Client: The target is a DUF1876 domain-containing protein from Mycobacterium, possibly just one domain of it. Its sequence is: MTTIPDNIAPVHAPPDAIEVHDWVPRGEGLAVRVFDGTVREAAGFTIQVGGVQHENGTCRRWVGIEAAGRTVGATMEPESIRQLSAALSAAADEIEARR

My starting antibody Fv is: VH: QVQLVQSGAEVKKPGSSVKVSCKASGGILNKLYRGWVRQAPGQGLEWVGSVIIYKGKTNYARKFQGRVTITADKSSNIAYMELTSLRFEDTAVYYCARLNRGFPPPDDPELYRRKDVWGQGTTVTVSS VL: QSALTQPPSASGSPGQSVTISCTGTYNDDGLLNRVSWYQQHAGKVPKLMIFEVNKRPSGVPDRFSGSKSGNTASLTVSGLQAEDEADYYCSSYESILSPVVFGGGTKLTVL

Here is the predicted structure of the unmutated complex.
């Protein structure tokens, strides 16, 4: 059984992190920790960047969206976020074209 | 790990003010939610207010609106709760708390292991 | 008044199961998707027992479980033991930036 090494070189929190969580051992893999990024509000939605940081410093990030106390869809990586943003913009443009 | 250490007990007269401090330590970045919860003798937990530290955004329970001010000093990792115009019914233990919030990782939700951190509590006694 | 309503008391005998309810004030089950349960022994700080309806933090025995049905969240304590005698609070929040709401608390007595 493996444990988190007690002499891990210091791993700086990701520069965009607002809060970090405890390191979680991953058996024989690298330990990881969740971090919370900035929170935005728009049109009744709350939008938060989140991520994981591996003990070698590498990170993976996503966006979570909520409204009315419910998570809206799955958390999304940047490509999916960009596709959603473009679709929303196109819908707004369609409506404004009828004015 | 984050630890929250609060200032010591206070004895106050009615009409005065109290300011309770809450220092976060443990070397872990901790700038999201900091809440204040009180408990009068024999009573339940009562939310007083909170601050979203990195934004400076505050929320206060309606009961305390106008008498409570919550602040945070980002550089020192200290949050404060000040309650003015003290009354006998304000006698309580006042807790500060970090209550984790966020979204679990999409492919491994078990990595999101919430660990609330509560301060030890600060007893405020209002007596003449 | 609290937006989360709990019975003031509950009781059971050692070895039995007890369920404590936490009901939202409105028919809005969003508040209940993030229900947490705290245990508080007299003179102690609250301890998180359940979060996000049914998840246990590390170190909490599996005889503590949570569930939700409609506008009611529930904490079930099975295999009741004397040390389970405590006050239990449900709690939730509507969004990451919103206030916390606490239920009024339930005093659990082990007979």
């Amino acid at each position: 059984m493996t444990t988190i090494p007690d002499n891990i070189a210091p791993v700086h929190a990701p520069p965009d992190a607002i809060e970090v969580h405890d390191w979680v051992p991953r058996g024989e893999g690298l330990a990881v920790r969740v971090f919370d990024g900035t929170v935005r509000e728009a049109a009744g939605f709350t939008i938060q960047v989140g991520g994981v940081q591996h003990e070698n410093g590498t990170c993976r990030r996503w966006v979570g969206i909520e409204a009315a106390g419910r998570t809206v869809g799955a958390t999304m990586e940047p490509e999916s976020i960009r596709q959603l943003s473009a679709a929303l913009s196109a819908a707004a443009d369609e409506i404004e074209a009828r004015r | 790990q984050v630890q929250l250490v609060q200032s010591g007990a206070e004895v106050k007269k009615p009409g005065s003010s109290v300011k309770v401090s809450c220092k976060a330590s443990g070397g872990i970045l901790n700038k999201l939610y900091r809440g204040w919860v009180r408990q009068a003798p024999g009573q339940g937990l009562e939310w007083v207010g909170s601050v979203i530290i990195y934004k400076g955004k505050t929320n206060y329970a309606r009961k305390f609106q106008g008498r409570v001010t919550i602040t945070a000093d980002k550089s020192s990792n200290i949050a404060y709760m000040e309650l003015t115009s003290l009354r006998f019914e304000d006698t309580a233990v006042y807790y500060c708390a970090r209550l984790n919030r966020g979204f679990p990782p999409p492919d491994d939700p078990e990595l999101y292991r919430r660990k609330d951190v509560w301060g030890q509590g600060t007893t405020v006694t209002v007596s003449s | 008044q609290s937006a989360l309503t709990q019975p003031p008391s509950a009781s059971g005998s050692p070895g039995q199961s007890v369920t404590i309810s936490c009901t939202g004030t409105y028919n809005d089950d969003g508040l209940l998707n993030r229900v947490s349960w705290y245990q508080q022994h007299a003179g102690k700080v609250p301890k998180l027992m359940i979060f996000e309806v049914n998840k246990r933090p590390s170190g909490v025995p599996d005889r503590f479980s949570g569930s939700k049905s409609g506008n009611t969240a529930s904490l079930t304590v099975s295999g009741l033991q004397a040390e389970d005698e405590a006050d239990y609070y449900c709690s939730s929040y509507e969004s990451i930036l919103s206030p916390v709401v606490f239920g009024g608390g339930t005093k659990l007595t082990v007979l």

What is the site like?

Consultant: It consists largely of strands and neighbouring loops, mixing hydrophobic and charged side chains. H: and L: mark the antibody's heavy and light chains, each numbered sequentially, and target residues have no prefix. All structures and binding effects here are computed, not measured, and may be mistaken.

Client: Taking the start as the incumbent, what do H:L32I and H:K55R do?

Consultant: The variant is predicted to bind more weakly. In CDR-H1, H:Ile32 keeps leucine's contacts with Ile18 and Glu19 and adds Asp36. In CDR-H2, arginine preserves the hydrogen bond to Val39's backbone. However, H:Lys31 loses its backbone bond to Ile18 and L:Ile96 leaves Glu66, so the cost may be indirect.

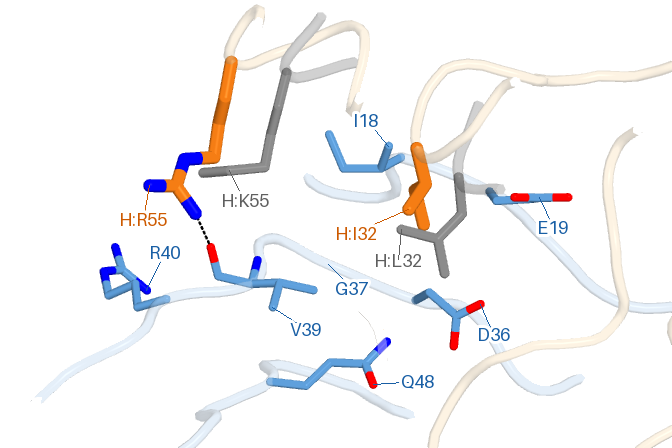
H:L32I and H:K55R near Ile18, Glu19 and Val39, with old side chains gray, new ones orange and target residues blue. The close-ups each come from a single predicted structure, whose polar contacts are dashed; the text goes by what most predictions agree on, which may be fewer bonds.

Client: What about H:I28V with L:E94L?

Consultant: Predicted binding is much weaker. H:Val28 still touches Val20, and L:Leu94 in CDR-L3 keeps the backbone bond to Gly69. But H:Leu29 loses its packing against Ala17, Ile18 and Glu19, which may outweigh new contacts elsewhere.

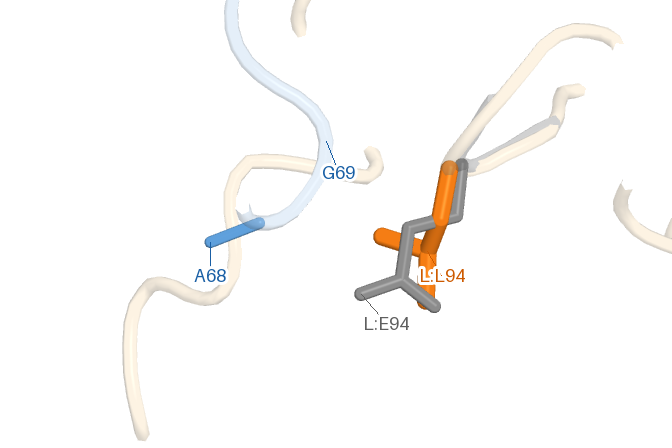
L:E94L beside Ala68 and Gly69.

Client: And H:Y33N with L:P57A?

Consultant: The modelled interaction gets weaker. H:Tyr33 only grazes Glu19, its replacement only grazes Ile18, and L:57 has no lasting contact. The H:Lys31 backbone bond and CDR-H3 contacts with His21 and Val24 disappear, so the tyrosine may support the surrounding loops.

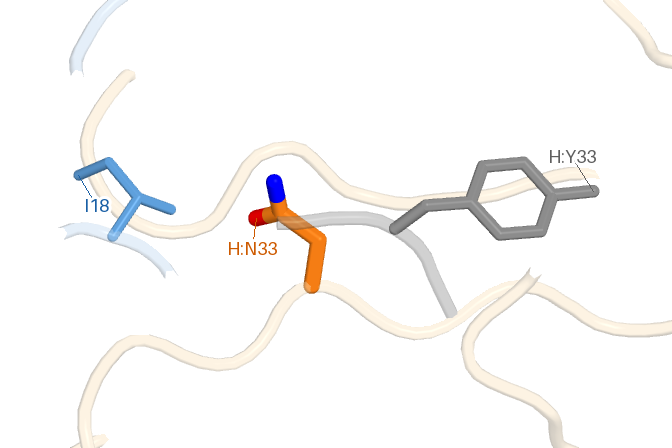
H:Y33N near Ile18.

Client: How do H:L29T and H:L32M fare?

Consultant: Predicted binding is about the same. H:Thr29 trades leucine's packing on Ala17 through Glu19 and backbone bond to Val20 for simple contact with Val20. Flexible H:Met32 still covers Ile18 and Glu19. H:Lys57 loses its salt bridge to Glu41, with no evident net cost.

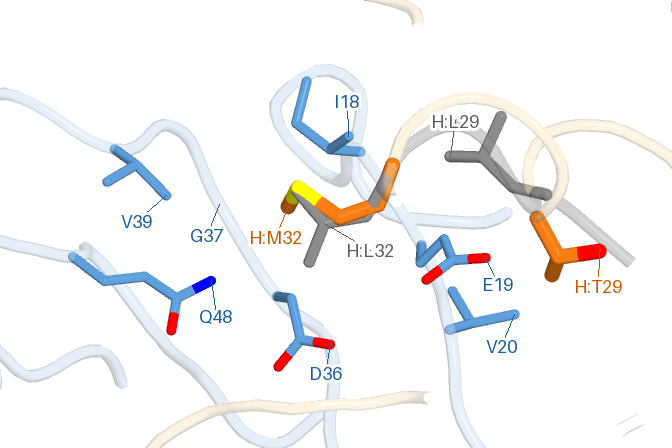
H:L29T and H:L32M around Ile18, Glu19 and Val20.

Client: Suppose we use H:L29F and L:R34F?

Consultant: This is expected to be a weaker binder. H:Phe29 shifts to Ala13 and Ile18, losing the Val20 backbone bond. In CDR-L1, L:Phe34 rests against Glu66 but cannot replace arginine's salt bridge. Either loss could matter.

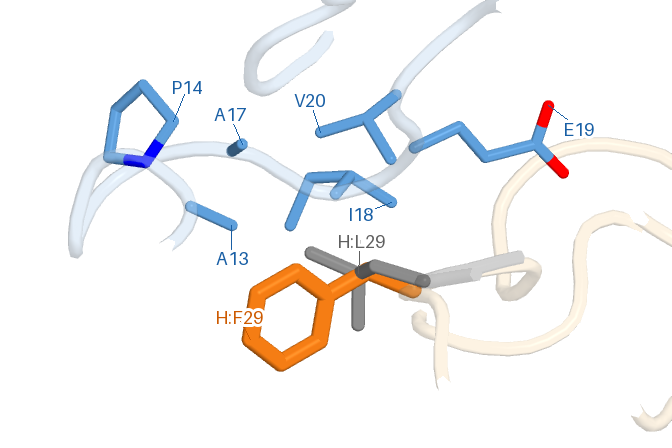
H:L29F near Ala13, Ile18 and Val20.

Client: What about H:L29M with H:D107W?

Consultant: The modelled interaction is essentially unchanged. H:Met29 retains Glu19 and the Val20 backbone bond. In CDR-H3, H:Trp107 exchanges a salt bridge to Arg60 for packing against Val52, Arg60 and Trp62, perhaps an even trade.

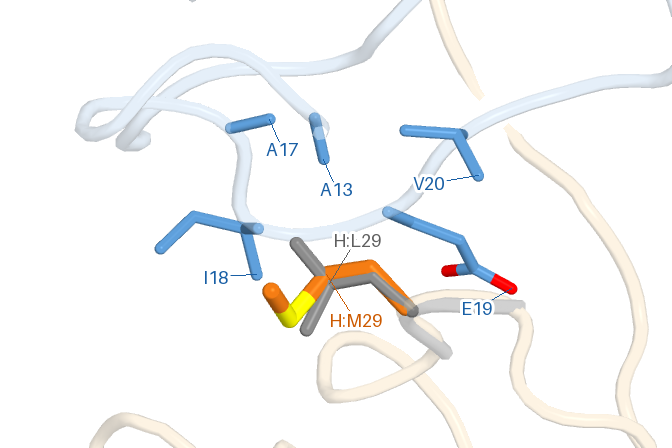
H:L29M beside Glu19 and Val20.

Client: And H:P106T with L:N33G?

Consultant: The pair is predicted to boost binding, and becomes the incumbent. H:Thr106 lies against Trp62 as proline does, while L:Gly33 gives up a marginal contact with Arg70. H:Arg114 now hydrogen-bonds to His21 and touches Val34, although H:Phe103 loses Thr71 and Thr75. Both mutations allow more backbone freedom, which might let the loops settle, but neither earns the credit alone.

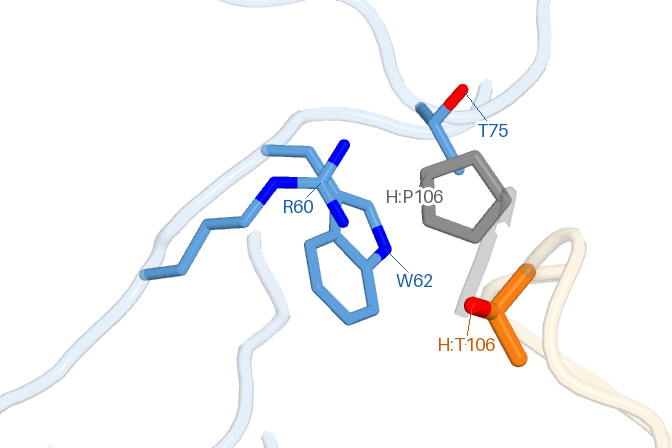
H:P106T beside Trp62.

Client: On that background, what do H:K31W and H:R98L do?

Consultant: They are predicted to diminish binding sharply. H:Trp31 loses lysine's packing and backbone bond with Ile18. In CDR-H3, uncharged H:Leu98 forfeits the salt bridge to Glu19. Two neighbouring anchors go together, plausibly explaining the large drop.

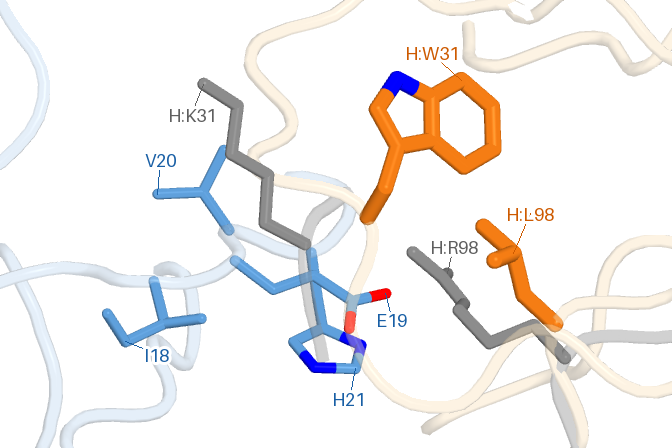
H:K31W and H:R98L near Ile18 and Glu19.

Client: How about H:P104V and L:E94V?

Consultant: Predicted binding is weaker. H:Pro104 nestles against Gly50 and Trp62, whereas valine makes no stable contact, perhaps because proline's ring shapes the loop. L:Val94 keeps Ala68 and Gly69, but hydrogen bonds from H:Arg114 to His21 and L:Ser95 to Thr46 vanish.

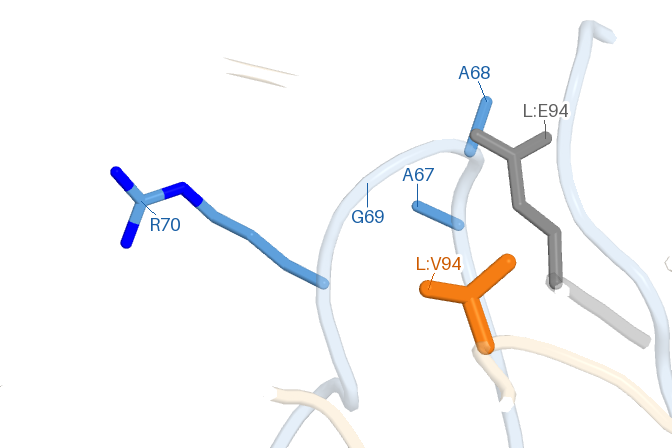
L:E94V beside Ala68 and Gly69.

Client: What if H:L29F accompanies L:S95Q?

Consultant: The variant is predicted to bind more weakly. H:Phe29 swaps Ala17 for Ala13 and adds backbone bonds to Glu19 and Val20. L:Gln95 keeps serine's bond to Thr46 and reaches Glu66 and Ala67. H:Ile28 loses Val20, but otherwise the contacts offer little explanation.

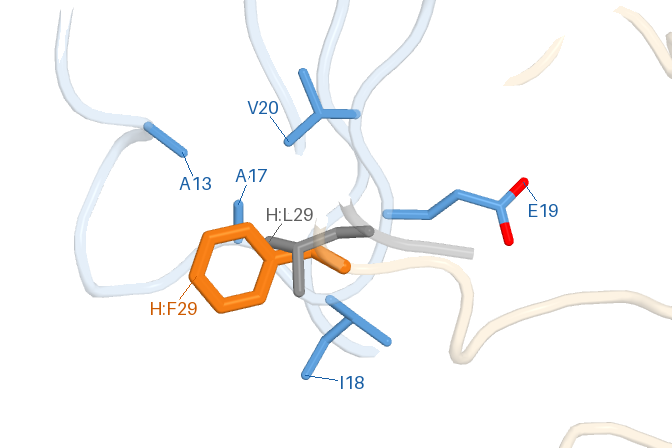
H:L29F near Ala13, Glu19 and Val20.

Client: And H:I52V with H:D107N?

Consultant: The modelled interaction gets weaker. Shortening H:Ile52 in CDR-H2 removes a faint contact with Val39, and H:107 has no persistent contact before or after. H:Arg114 again loses its His21 hydrogen bond, a possible indirect cause.

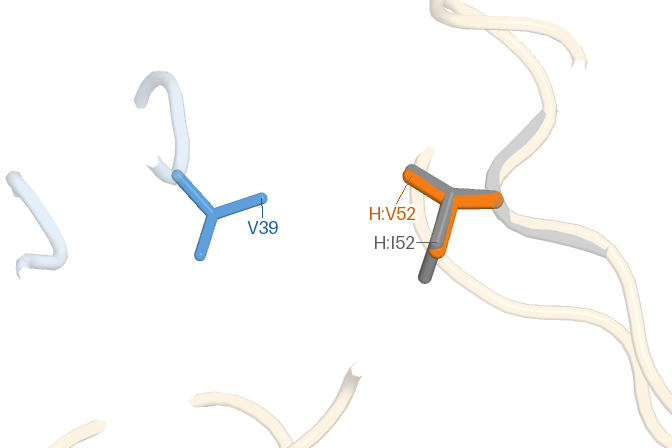
H:I52V near Val39.

Client: What happens with H:L29V and H:F103E?

Consultant: Expect a weaker binder. H:Val29 stays engaged along Ile18 through Val20, but H:Glu103 abandons the ring's contacts with Gln48, Gly64 and Glu66. A carboxylate probably suits this patch poorly, since Glu66 is also negative.

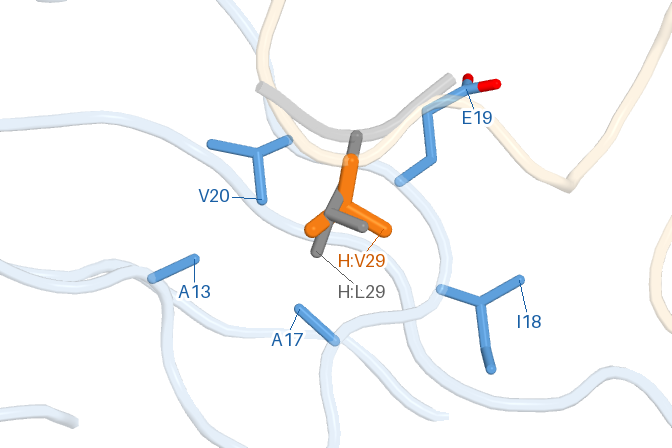
H:L29V beside Ile18, Glu19 and Val20.

Client: And H:L29N with L:E52D?

Consultant: Predicted binding is stronger, so this becomes the incumbent. H:Asn29 replaces leucine's packing on Ala17, Glu19 and Val20 with a hydrogen bond to Ala17's backbone. L:52, in CDR-L2, makes no regular contact either way, and L:Ser95 loses its Thr46 bond. An amide may suit the accessible backbone here, though the mutations are not tested separately.

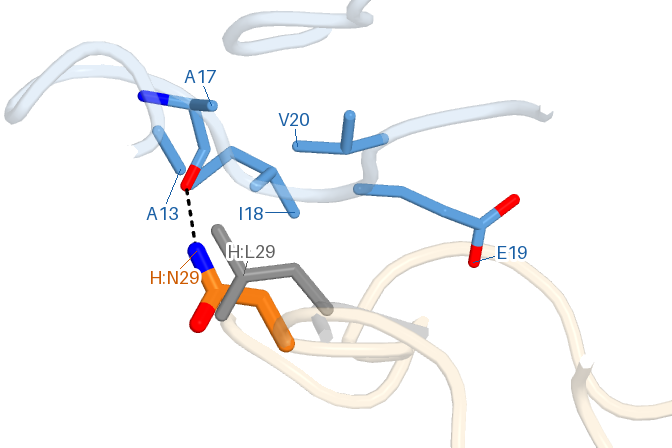
H:L29N beside Ala17.

Client: From there, what about H:L111Q and L:R34V?

Consultant: The variant is predicted to bind far more weakly. L:Arg34 forms a salt bridge with Glu66, hydrogen-bonds to Thr71 and lies along Gly69 and Arg70, while short, neutral valine only skims Gly69. In CDR-H3, H:Gln111 trades hydrophobic contact with Val32 for a hydrogen bond to Arg26, apparently poor compensation.

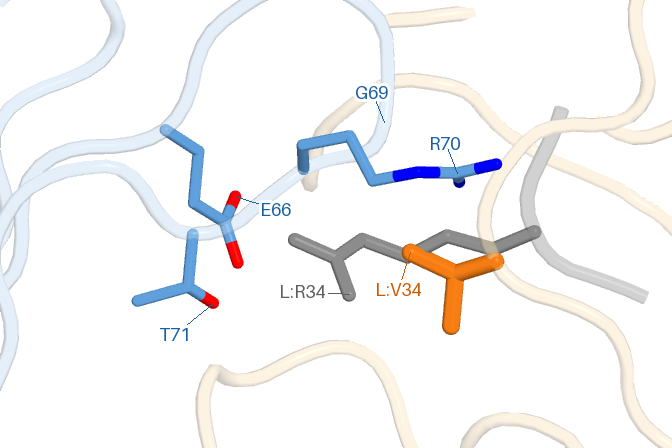
L:R34V near Glu66, Gly69, Arg70 and Thr71.

Client: How do L:R34N and L:E94Q compare?

Consultant: They are predicted to diminish binding. L:Asn34 bonds to Gly69's backbone but loses Glu66 and Thr71, while L:Gln94 stays by Ala68 and Gly69. H:Phe103 also slips off Gln48, Gly64 and Glu66. Polarity alone seems no substitute for arginine's reach and charge.

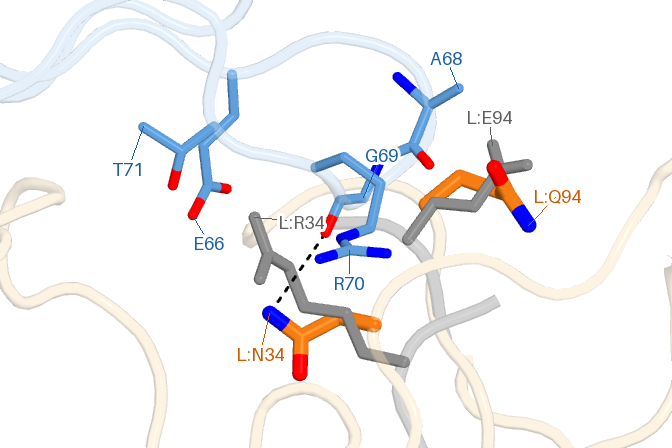
L:R34N and L:E94Q near Glu66, Ala68 and Gly69.

Client: What about H:L32R with L:E94H?

Consultant: The modelled interaction gets weaker. H:Arg32 keeps leucine's packing and adds a salt bridge to Asp36 and a hydrogen bond to Gln48, but loses the backbone's bond to Glu19. L:His94 retains Ala68 and Gly69 and gains a backbone bond. The contacts do not explain the decline, though burying a charge can be costly.

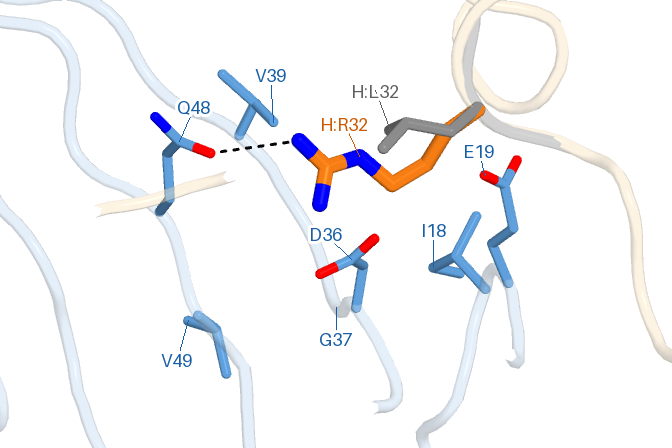
H:L32R near Glu19, Asp36 and Gln48.

Client: And H:F103D with H:L111V?

Consultant: This is expected to be a much weaker binder. H:Phe103 spans Gln48, Gly64, Ile65, Glu66 and Thr71, whereas aspartate merely brushes Glu66. H:Val111 moves from Val32 to Val52. Lost ring packing and charge repulsion are plausible causes.

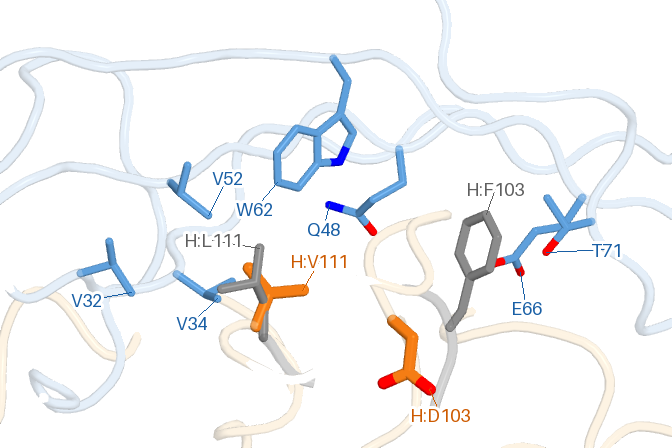
H:F103D and H:L111V near Val32, Val52 and Glu66.

Client: What do H:F103I and L:S95Y do?

Consultant: Predicted binding is far weaker. H:Ile103 still covers Gly64 through Glu66 and bonds to Gln48 through its backbone, but loses packing on Gln48 and Thr71. Bulky L:Tyr95 gives up serine's close contact with Thr46, and H:Thr106 leaves Trp62. A flat ring may fit H:103 better than a branched chain, although the tyrosine could be responsible.

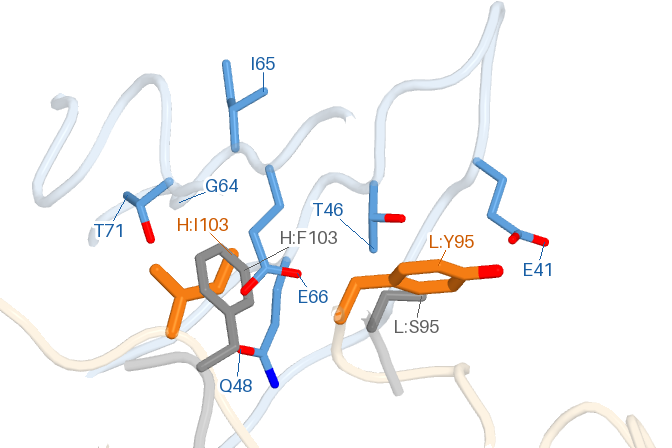
H:F103I and L:S95Y near Thr46, Gln48 and Glu66.

Client: Which design comes out best overall?

Consultant: The one carrying H:P106T, L:N33G, H:L29N and L:E52D. It is predicted to bind much more tightly than the start, with a confidently modelled interface. Its sequence is: VH: QVQLVQSGAEVKKPGSSVKVSCKASGGINNKLYRGWVRQAPGQGLEWVGSVIIYKGKTNYARKFQGRVTITADKSSNIAYMELTSLRFEDTAVYYCARLNRGFPPTDDPELYRRKDVWGQGTTVTVSS VL: QSALTQPPSASGSPGQSVTISCTGTYNDDGLLGRVSWYQQHAGKVPKLMIFDVNKRPSGVPDRFSGSKSGNTASLTVSGLQAEDEADYYCSSYESILSPVVFGGGTKLTVL

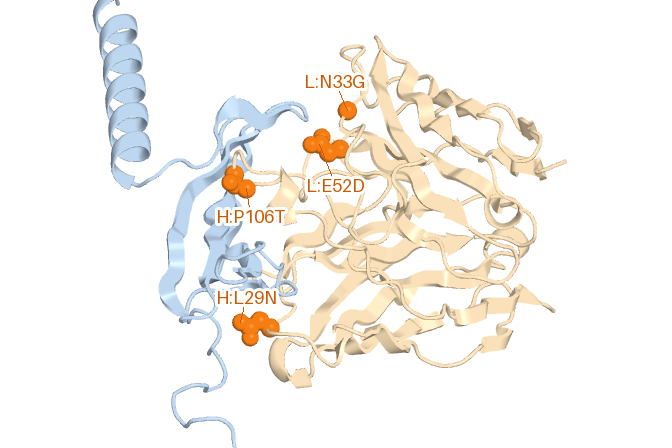
The whole final complex, with the target pale blue, the binder pale orange and side chains differing from the start as orange spheres.

Client: So what does this target want from a binder?

Consultant: The predictions favor CDR-H1 hydrogen bonding along Ala17 through Val20, with asparagine at H:29, the H:Lys31 backbone bond intact and a hydrophobic side chain such as leucine at H:32. They favor arginines facing the acidic residues: H:98 at Glu19, L:34 at Glu66, and H:114 at Asp36 and His21. CDR-H3 does best with phenylalanine at H:103 over Gly64, proline at H:104, threonine at H:106 against Trp62, and leucine at H:111 against Val32.

They disfavor acids at H:103, phenylalanine at H:29, larger residues at L:95, and replacing L:Arg34 or L:Glu94. Extra contacts alone do not ensure stronger predicted binding. Because every variant pairs two mutations, each single-position preference remains an inference.